The starting design was a nanobody seated against a mostly helical face of TsaE, a tRNA threonylcarbamoyladenosine biosynthesis protein from Actinomycetota.

Target sequence: MLNARTSSVEQTAQLAAAISQLVTPGDLILLSGDLGAGKTTFTKGFGAALGVSEPITSPTFTLVREYQGRLKLYHLDVYRIEQIEEALDLGLAELLDEGAVTLIEWAQNIANELPADHLEISIELGDGDDDRLYRFALTGARWAARAAALAASLAPWNDASASADR

Starting nanobody: QVQLVESGGGLVQAGGSLRLSCAASGFTLSGQVVYWYRQAPGKEREWVAAIKTATDTKRYADSVKGRFTISRDNAKNTVYLQMNSLKPEDTAVYYCNVIDLRSIYDINVYWGQGTQVTVSA

Structure prediction before any mutation:
Amino acid sequence: MLNARTSSVEQTAQLAAAISQLVTPGDLILLSGDLGAGKTTFTKGFGAALGVSEPITSPTFTLVREYQGRLKLYHLDVYRIEQIEEALDLGLAELLDEGAVTLIEWAQNIANELPADHLEISIELGDGDDDRLYRFALTGARWAARAAALAASLAPWNDASASADR
Amino acid sequence: QVQLVESGGGLVQAGGSLRLSCAASGFTLSGQVVYWYRQAPGKEREWVAAIKTATDTKRYADSVKGRFTISRDNAKNTVYLQMNSLKPEDTAVYYCNVIDLRSIYDINVYWGQGTQVTVSA
């Protein structure tokens, strides 16, 4: 089971940075979780580790923001999108074909309509105020091939308490 | 100037031991996450071990569990990989990788140049 736990915004940024080392051109990453779960903090750490120098901000009202690191990064927030057709009218399909890394917040509303090859990261609140619980789902052959590499990146934060230490 | 330097590699007979060092200059390893990887000729890079230096949380790949131990010395700004009961399959270049977080807006990823470990039958 691919999971992780963090206890601070700094740890969330470190986790995101570790994951950013795995991405290749054309990768799709979906972030799901309730408001305040840490999706934007994850995205900031992810982008910083890619070498994005611009401040990464939530694209809530603009839908899409573009950044340049070692790869081009598209950051989408589809919170206000109820149906995939609205996103398609704004050029989502063309954006996904460009060979950038695409990170979509609030993807649960349209996830079934997105390309099959993706990494989904679900973020939930934990017991402590700053605790976050992560679940990772790899879909499609390209991400399945990286399962061992992802597990390695997650190892310092996974909830494999007894077994990993032993 | 930022550097991450591995050392301690060499030639050793099967069953022997080596201790690798990963020393940082220009930034502090305390509070950071440090990974050890290895890469044999013609093979993909393979994860070996990791440590969260703040909490001394250690993780190991199944292939090295029980034989390798990761540790840290914050005063020397160094992380170690103690490798015991070495096998020819452990022959590889060993790299350390550090995620250097200064703030949530200032994160850098560093790799060392690697140190060669050769285990003879």

The nanobody's CDR3 loop lay along the target helix running from Val9 to Gln21 and reached a second helix around Ala48. CDR1 hydrogen-bonded to target Gln14 and joined CDR2 in surrounding target Pro156. Numbering is sequential along each chain, with no antibody scheme applied. All structures here were computed, so every effect on binding is a prediction rather than a measurement. Each mutant was compared with the reference, the best design up to that point.

## Gly31Phe/Lys58Arg

Binder Gly31 hydrogen-bonded through its backbone to target Gln14, while Lys58 in CDR2 had no lasting contact. The calculation strongly disfavored this mutant, and no reliable binding arrangement emerged. A bulky ring may not suit a backbone shaped around glycine, although the two mutations were not separated.

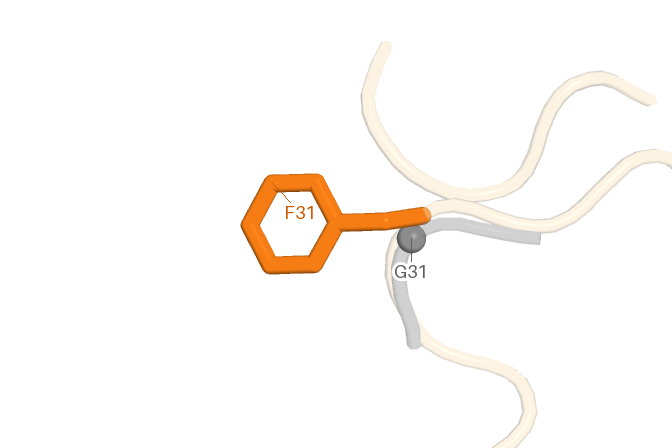
Gly31Phe, with the old residue in gray and the new in orange; target residues, blue in other close-ups, are too distant to appear. Throughout, dashed lines are the polar contacts of just the one model drawn; the text goes by what most predictions agree on, which may be fewer bonds.

## Val33Leu/Ile104Met

Binder Val33 sat against target Gln14, Pro156 and Trp157, and binder Ile104 against Val9, Glu10 and Ala13. The modelled interface deteriorated sharply. Leucine lost the Gln14 contact and methionine lost Glu10. Both replacements were hydrophobic, which suggests that shape mattered as well as greasiness.

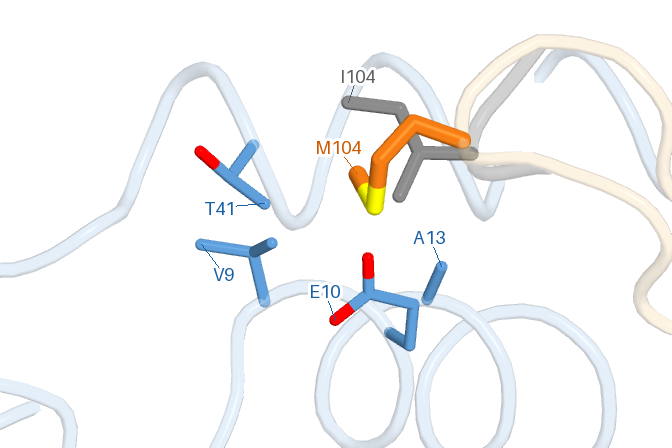
Ile104Met beside target Val9, Glu10, Ala13 and Thr41.

## Lys52Leu/Lys58Ala/Asp106Ser

Binder Lys52 lay against target Pro156 and Trp157 and hydrogen-bonded to the proline's backbone. Binder Lys58 and Asp106 had no regular partners on the target. Together the mutations were predicted to impair binding severely, and the nanobody could not be placed with confidence. Leucine lacks lysine's reach and amino group, one possible cause.

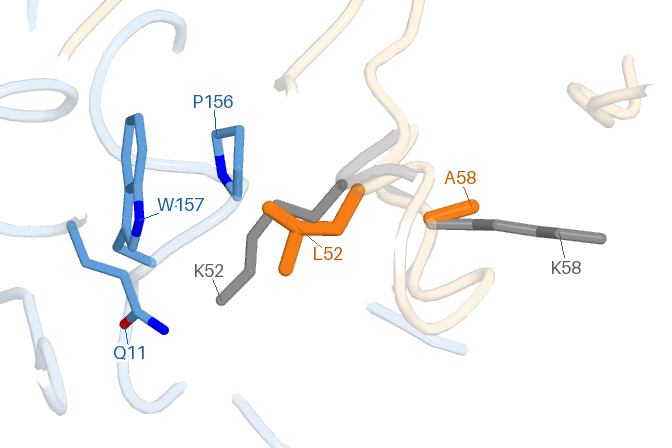
Lys52Leu/Lys58Ala overlaid on the reference pose, near target Gln11, Pro156 and Trp157.

## Thr57Ala/Leu101Glu/Tyr105Phe

On the binder, Thr57 grazed target Pro156, Leu101 covered target Glu10 and Gln14, and Tyr105 leaned on target Lys44. Predicted binding diminished greatly, leaving no dependable model of the complex. Putting a glutamate beside Glu10 may have traded nonpolar packing for charge repulsion.

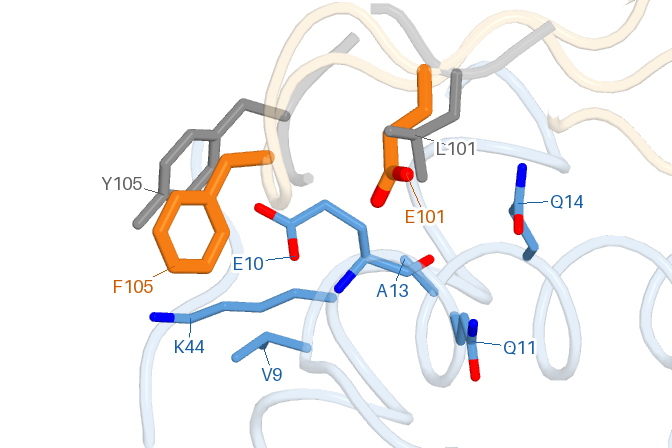
Leu101Glu/Tyr105Phe with target residues including Glu10, Gln14 and Lys44.

## Tyr105Phe/Val109Asp

This mutant altered binder Tyr105, next to target Lys44, and binder Val109, which rested on target Gln21. It was heavily disfavored by the calculation, and its position on the target was uncertain. Partly burying an aspartate could be costly, though the missing tyrosine hydroxyl might also have mattered.

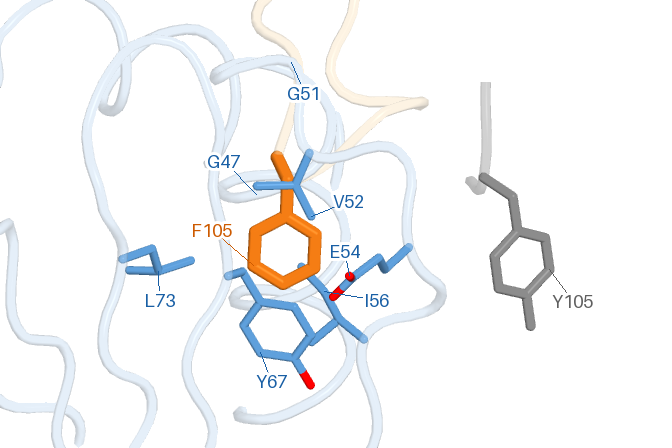
Tyr105Phe overlaid on the reference pose, with target residues including Gly47, Val52 and Glu54.

## Lys52Leu/Ile107Val/Val109Pro

Binder Lys52 met target Pro156 and Trp157. In CDR3, Ile107 bridged target Ala13, Gly45 and Ala48, and Val109 touched target Gln21. The combination was predicted to diminish binding drastically. No trustworthy pose remained, so the cause is conjecture: shorter side chains may have left gaps, or proline may have distorted the end of CDR3.

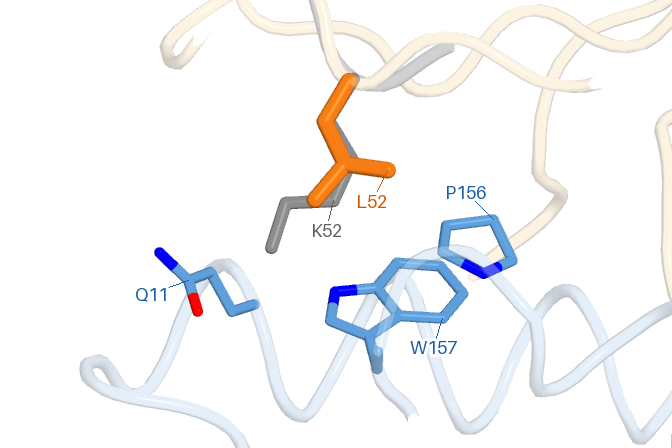
Lys52Leu overlaid on the reference pose, beside target Gln11, Pro156 and Trp157.

## Thr55Asp/Arg102Lys/Val109Phe

Neither Thr55 nor Arg102 of the binder held a steady contact, and Val109 reached only target Gln21. The calculation favored this mutant, which became the reference with all three mutations.

Phe109 spread across target Ala17, Gln21 and Ala49. Binder Leu101 gained target Ala13, and binder Ile107 gained Ala17 and Ala49. In exchange, binder Ile99 left target Gln14, and framework Trp111 lost its hydrogen bond to Gln21. Alanines offer a nonpolar surface with room for a ring, so phenylalanine is the likeliest contributor, though it was never tested alone.

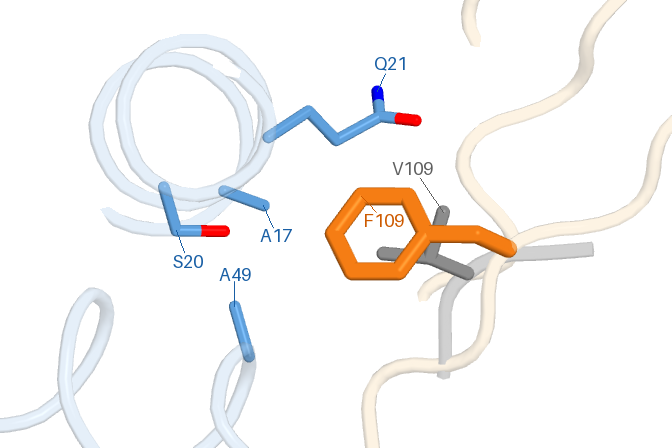
Val109Phe among target Ala17, Ser20, Gln21 and Ala49.

## Lys58Ala/Asn97His

In the new reference, binder Lys58 only brushed target Asp165. Binder Asn97, originally hydrogen-bonded to target Gln21, now scarcely reached it. The pair was predicted to boost binding, and both mutations were carried into the reference. His97 formed a hydrogen bond to Gln21, while Ala58 had no persistent contact. Histidine's longer reach plausibly restored the polar link, although removing the lysine may have helped too.

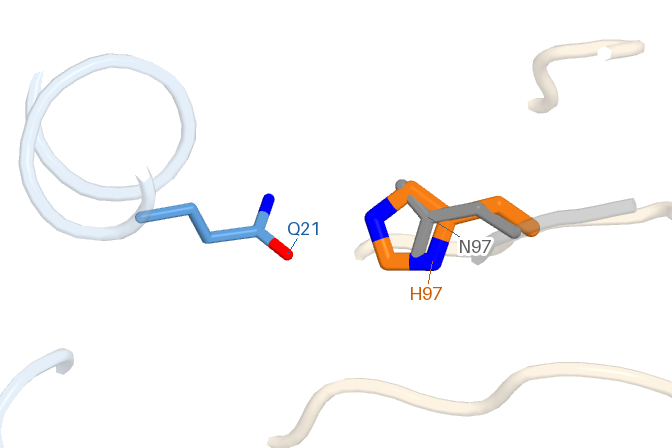
Asn97His next to target Gln21.

## Gly31Glu/Ile99Leu/Ile107Leu

The backbone of binder Gly31 bonded to target Gln14, and binder Ile99 covered target Ala17 and Ala18. Binder Ile107 nestled among target Ala13, Ala17, Gly45, Ala48 and Ala49. With these changes the modelled interface deteriorated badly.

Glu31 kept the backbone bond, but Leu99 retained only Ala18. Leu107 touched just Ala13 and Gln14, abandoning the second helix, and binder Val33 and Leu101 also lost packing. Isoleucine branches closer to the backbone than leucine, a shape that probably fits these small target residues better.

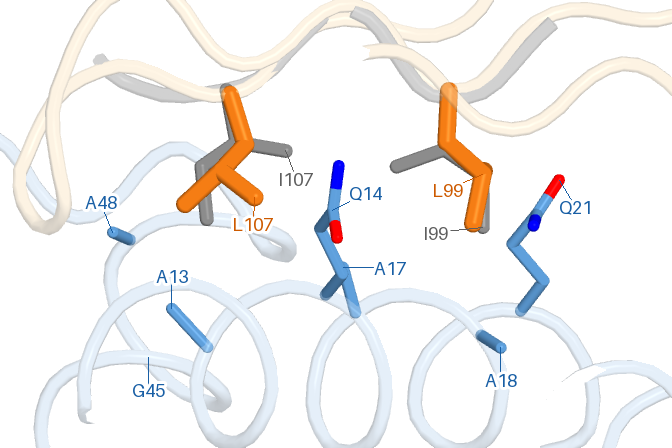
Ile99Leu/Ile107Leu with target residues including Ala13, Ala17, Ala18, Gly45 and Ala48.

## Tyr35Lys/Thr57Val/His97Asp

Binder Tyr35 lay over target Ser153 and Pro156 and hydrogen-bonded to the serine's backbone. Binder Thr57 skimmed Pro156, and His97 bonded to target Gln21. The mutations were predicted to impair binding greatly, with no credible complex to inspect. Replacing two neutral, hydrogen-bonding rings with charged groups may have sacrificed both fit and polar contacts.

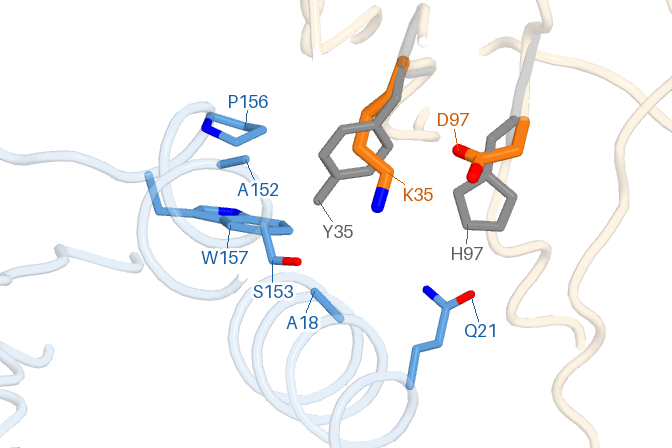
Tyr35Lys/His97Asp overlaid on the reference pose, with target residues including Gln21, Ser153 and Pro156.

## Val33Trp/Ile99His

Binder Val33 was tucked between target Gln14, Pro156 and Trp157, while binder Ile99 sat on Ala17 and Ala18. This mutant was strongly disfavored by the calculation and found no convincing placement. Tryptophan was probably too large for valine's space, and polar histidine may be a poor partner for alanines.

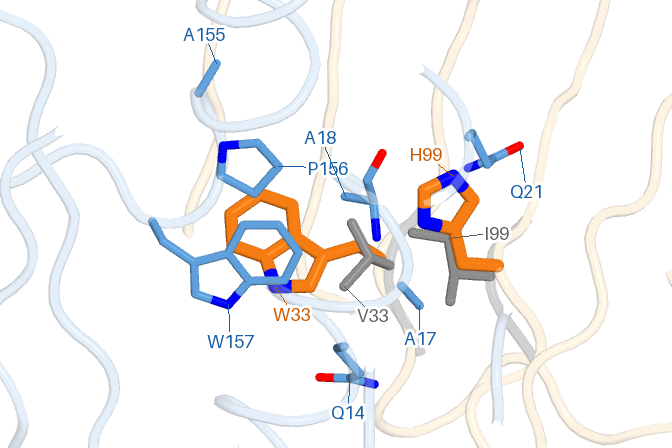
Val33Trp/Ile99His overlaid on the reference pose, with target residues including Gln14, Ala17, Ala18 and Trp157.

## His97Met/Ile104Val

Binder His97 supplied the hydrogen bond to target Gln21, and binder Ile104 covered target Val9, Glu10 and Ala13. The modelled interface deteriorated substantially.

Met97 made no stable contact, and Val104 only grazed target Val9, Lys44, Gly45 and Ala48. Farther away, binder Arg59 lost a hydrogen bond to the backbone of target Asn158, while binder Val33 and Ile107 lost target Gln14 and Ala13, respectively. Loosening the hold at both ends of the helix may have let the nanobody shift.

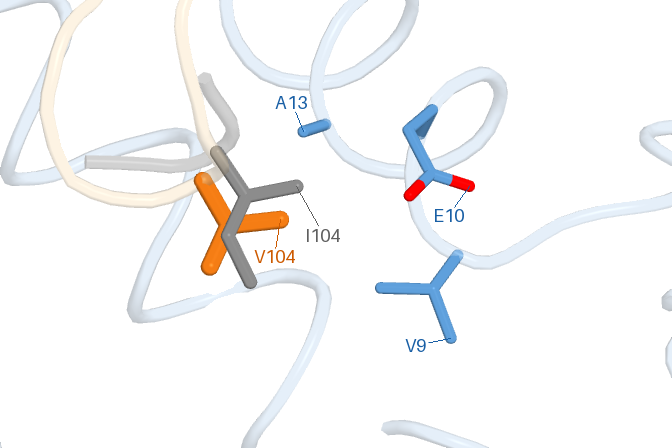
Ile104Val beside target Val9, Glu10 and Ala13.

## Ile107Phe/Phe109Trp

Binder Ile107 and Phe109 shared the alanine-rich patch between the target helices, both touching Ala17 and Ala49. Enlarging them together was predicted to diminish binding severely. The resulting pose was unreliable, perhaps because the patch could not accommodate so much extra bulk.

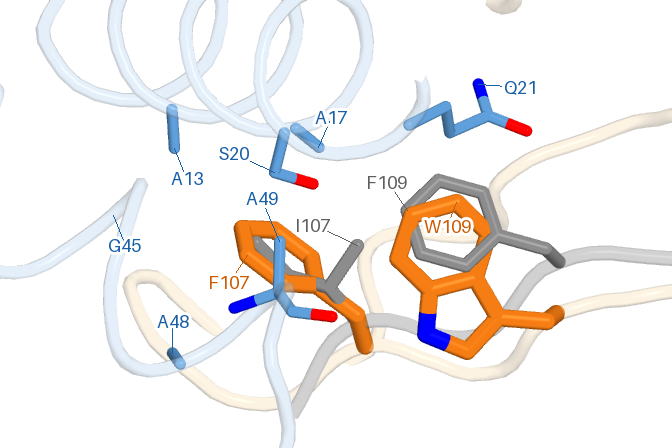
Ile107Phe/Phe109Trp with target residues including Ala13, Ala17, Gln21 and Ala49.

## Gly31Val/Ala50Pro/Tyr105Met

On the binder, Gly31 bonded to target Gln14, Ala50 touched target Pro156, and Tyr105 by now only brushed target Ala48. The calculation disfavored the mutant by a wide margin and gave no firm pose. Valine and proline both restrict the backbone and might have strained CDR1 or CDR2, but the contacts cannot settle this.

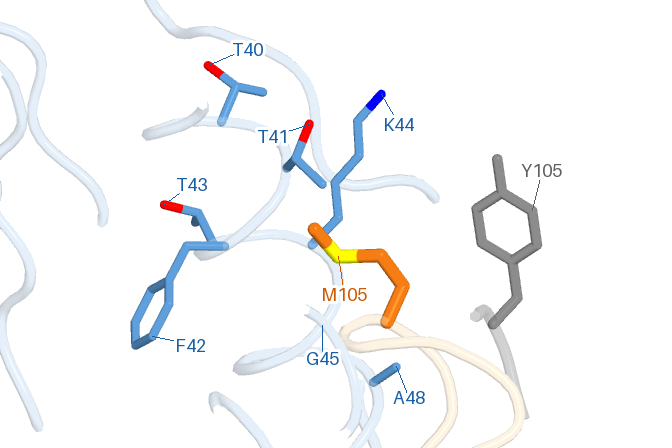
Tyr105Met overlaid on the reference pose, with target residues including Lys44, Gly45 and Ala48.

## Lys52Leu/Phe109Gly

Binder Lys52 still rested on target Pro156 and Trp157, now without its hydrogen bond, and binder Phe109 covered target Ala17, Gln21 and Ala49. Predicted binding was greatly impaired, and the docking became uncertain. Removing the ring likely uncovered the alanine patch. Lys52Leu may share the blame, since every mutant carrying it fared poorly, but it always came with other changes.

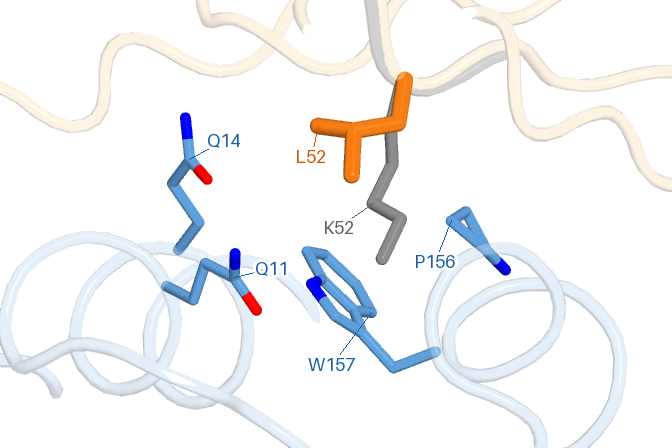
Lys52Leu overlaid on the reference pose, near target Gln11, Gln14, Pro156 and Trp157.

## What the predictions favor

The best design was the reference established by Lys58Ala/Asn97His. It carried Thr55Asp/Lys58Ala/Asn97His/Arg102Lys/Val109Phe, had a confidently modelled interface, and was predicted to bind far better than the start.

Final nanobody: QVQLVESGGGLVQAGGSLRLSCAASGFTLSGQVVYWYRQAPGKEREWVAAIKTADDTARYADSVKGRFTISRDNAKNTVYLQMNSLKPEDTAVYYCHVIDLKSIYDINFYWGQGTQVTVSA

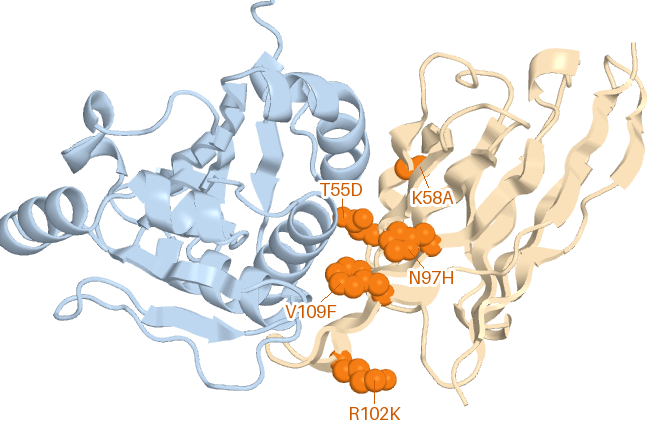
The final complex, with the target in pale blue, the binder in pale orange and side chains that differ from the start as orange spheres.

The predictions favor closely fitted hydrophobic side chains over this target's alanine-rich helices: isoleucine at binder positions 99, 104 and 107, leucine at 101 and phenylalanine at 109. They also favor hydrogen-bond partners for the target's glutamines, with binder Gly31 and Gln32 serving Gln14 and binder His97 serving Gln21. Around target Ala155 and Pro156, the binder's Val33, Tyr35, Trp47, Ala50 and Lys52 provided packing, while its Tyr35 and Arg59 bonded to the target backbone.

The calculations argue against charges at the hydrophobic CDR3 positions, much larger rings at 33 or 107, and trimming or reshaping the isoleucines. Because mutations came in groups, these warnings are inferences. Both favored mutants put a somewhat larger side chain where contact had been sparse, and kept the well-packed residues unchanged.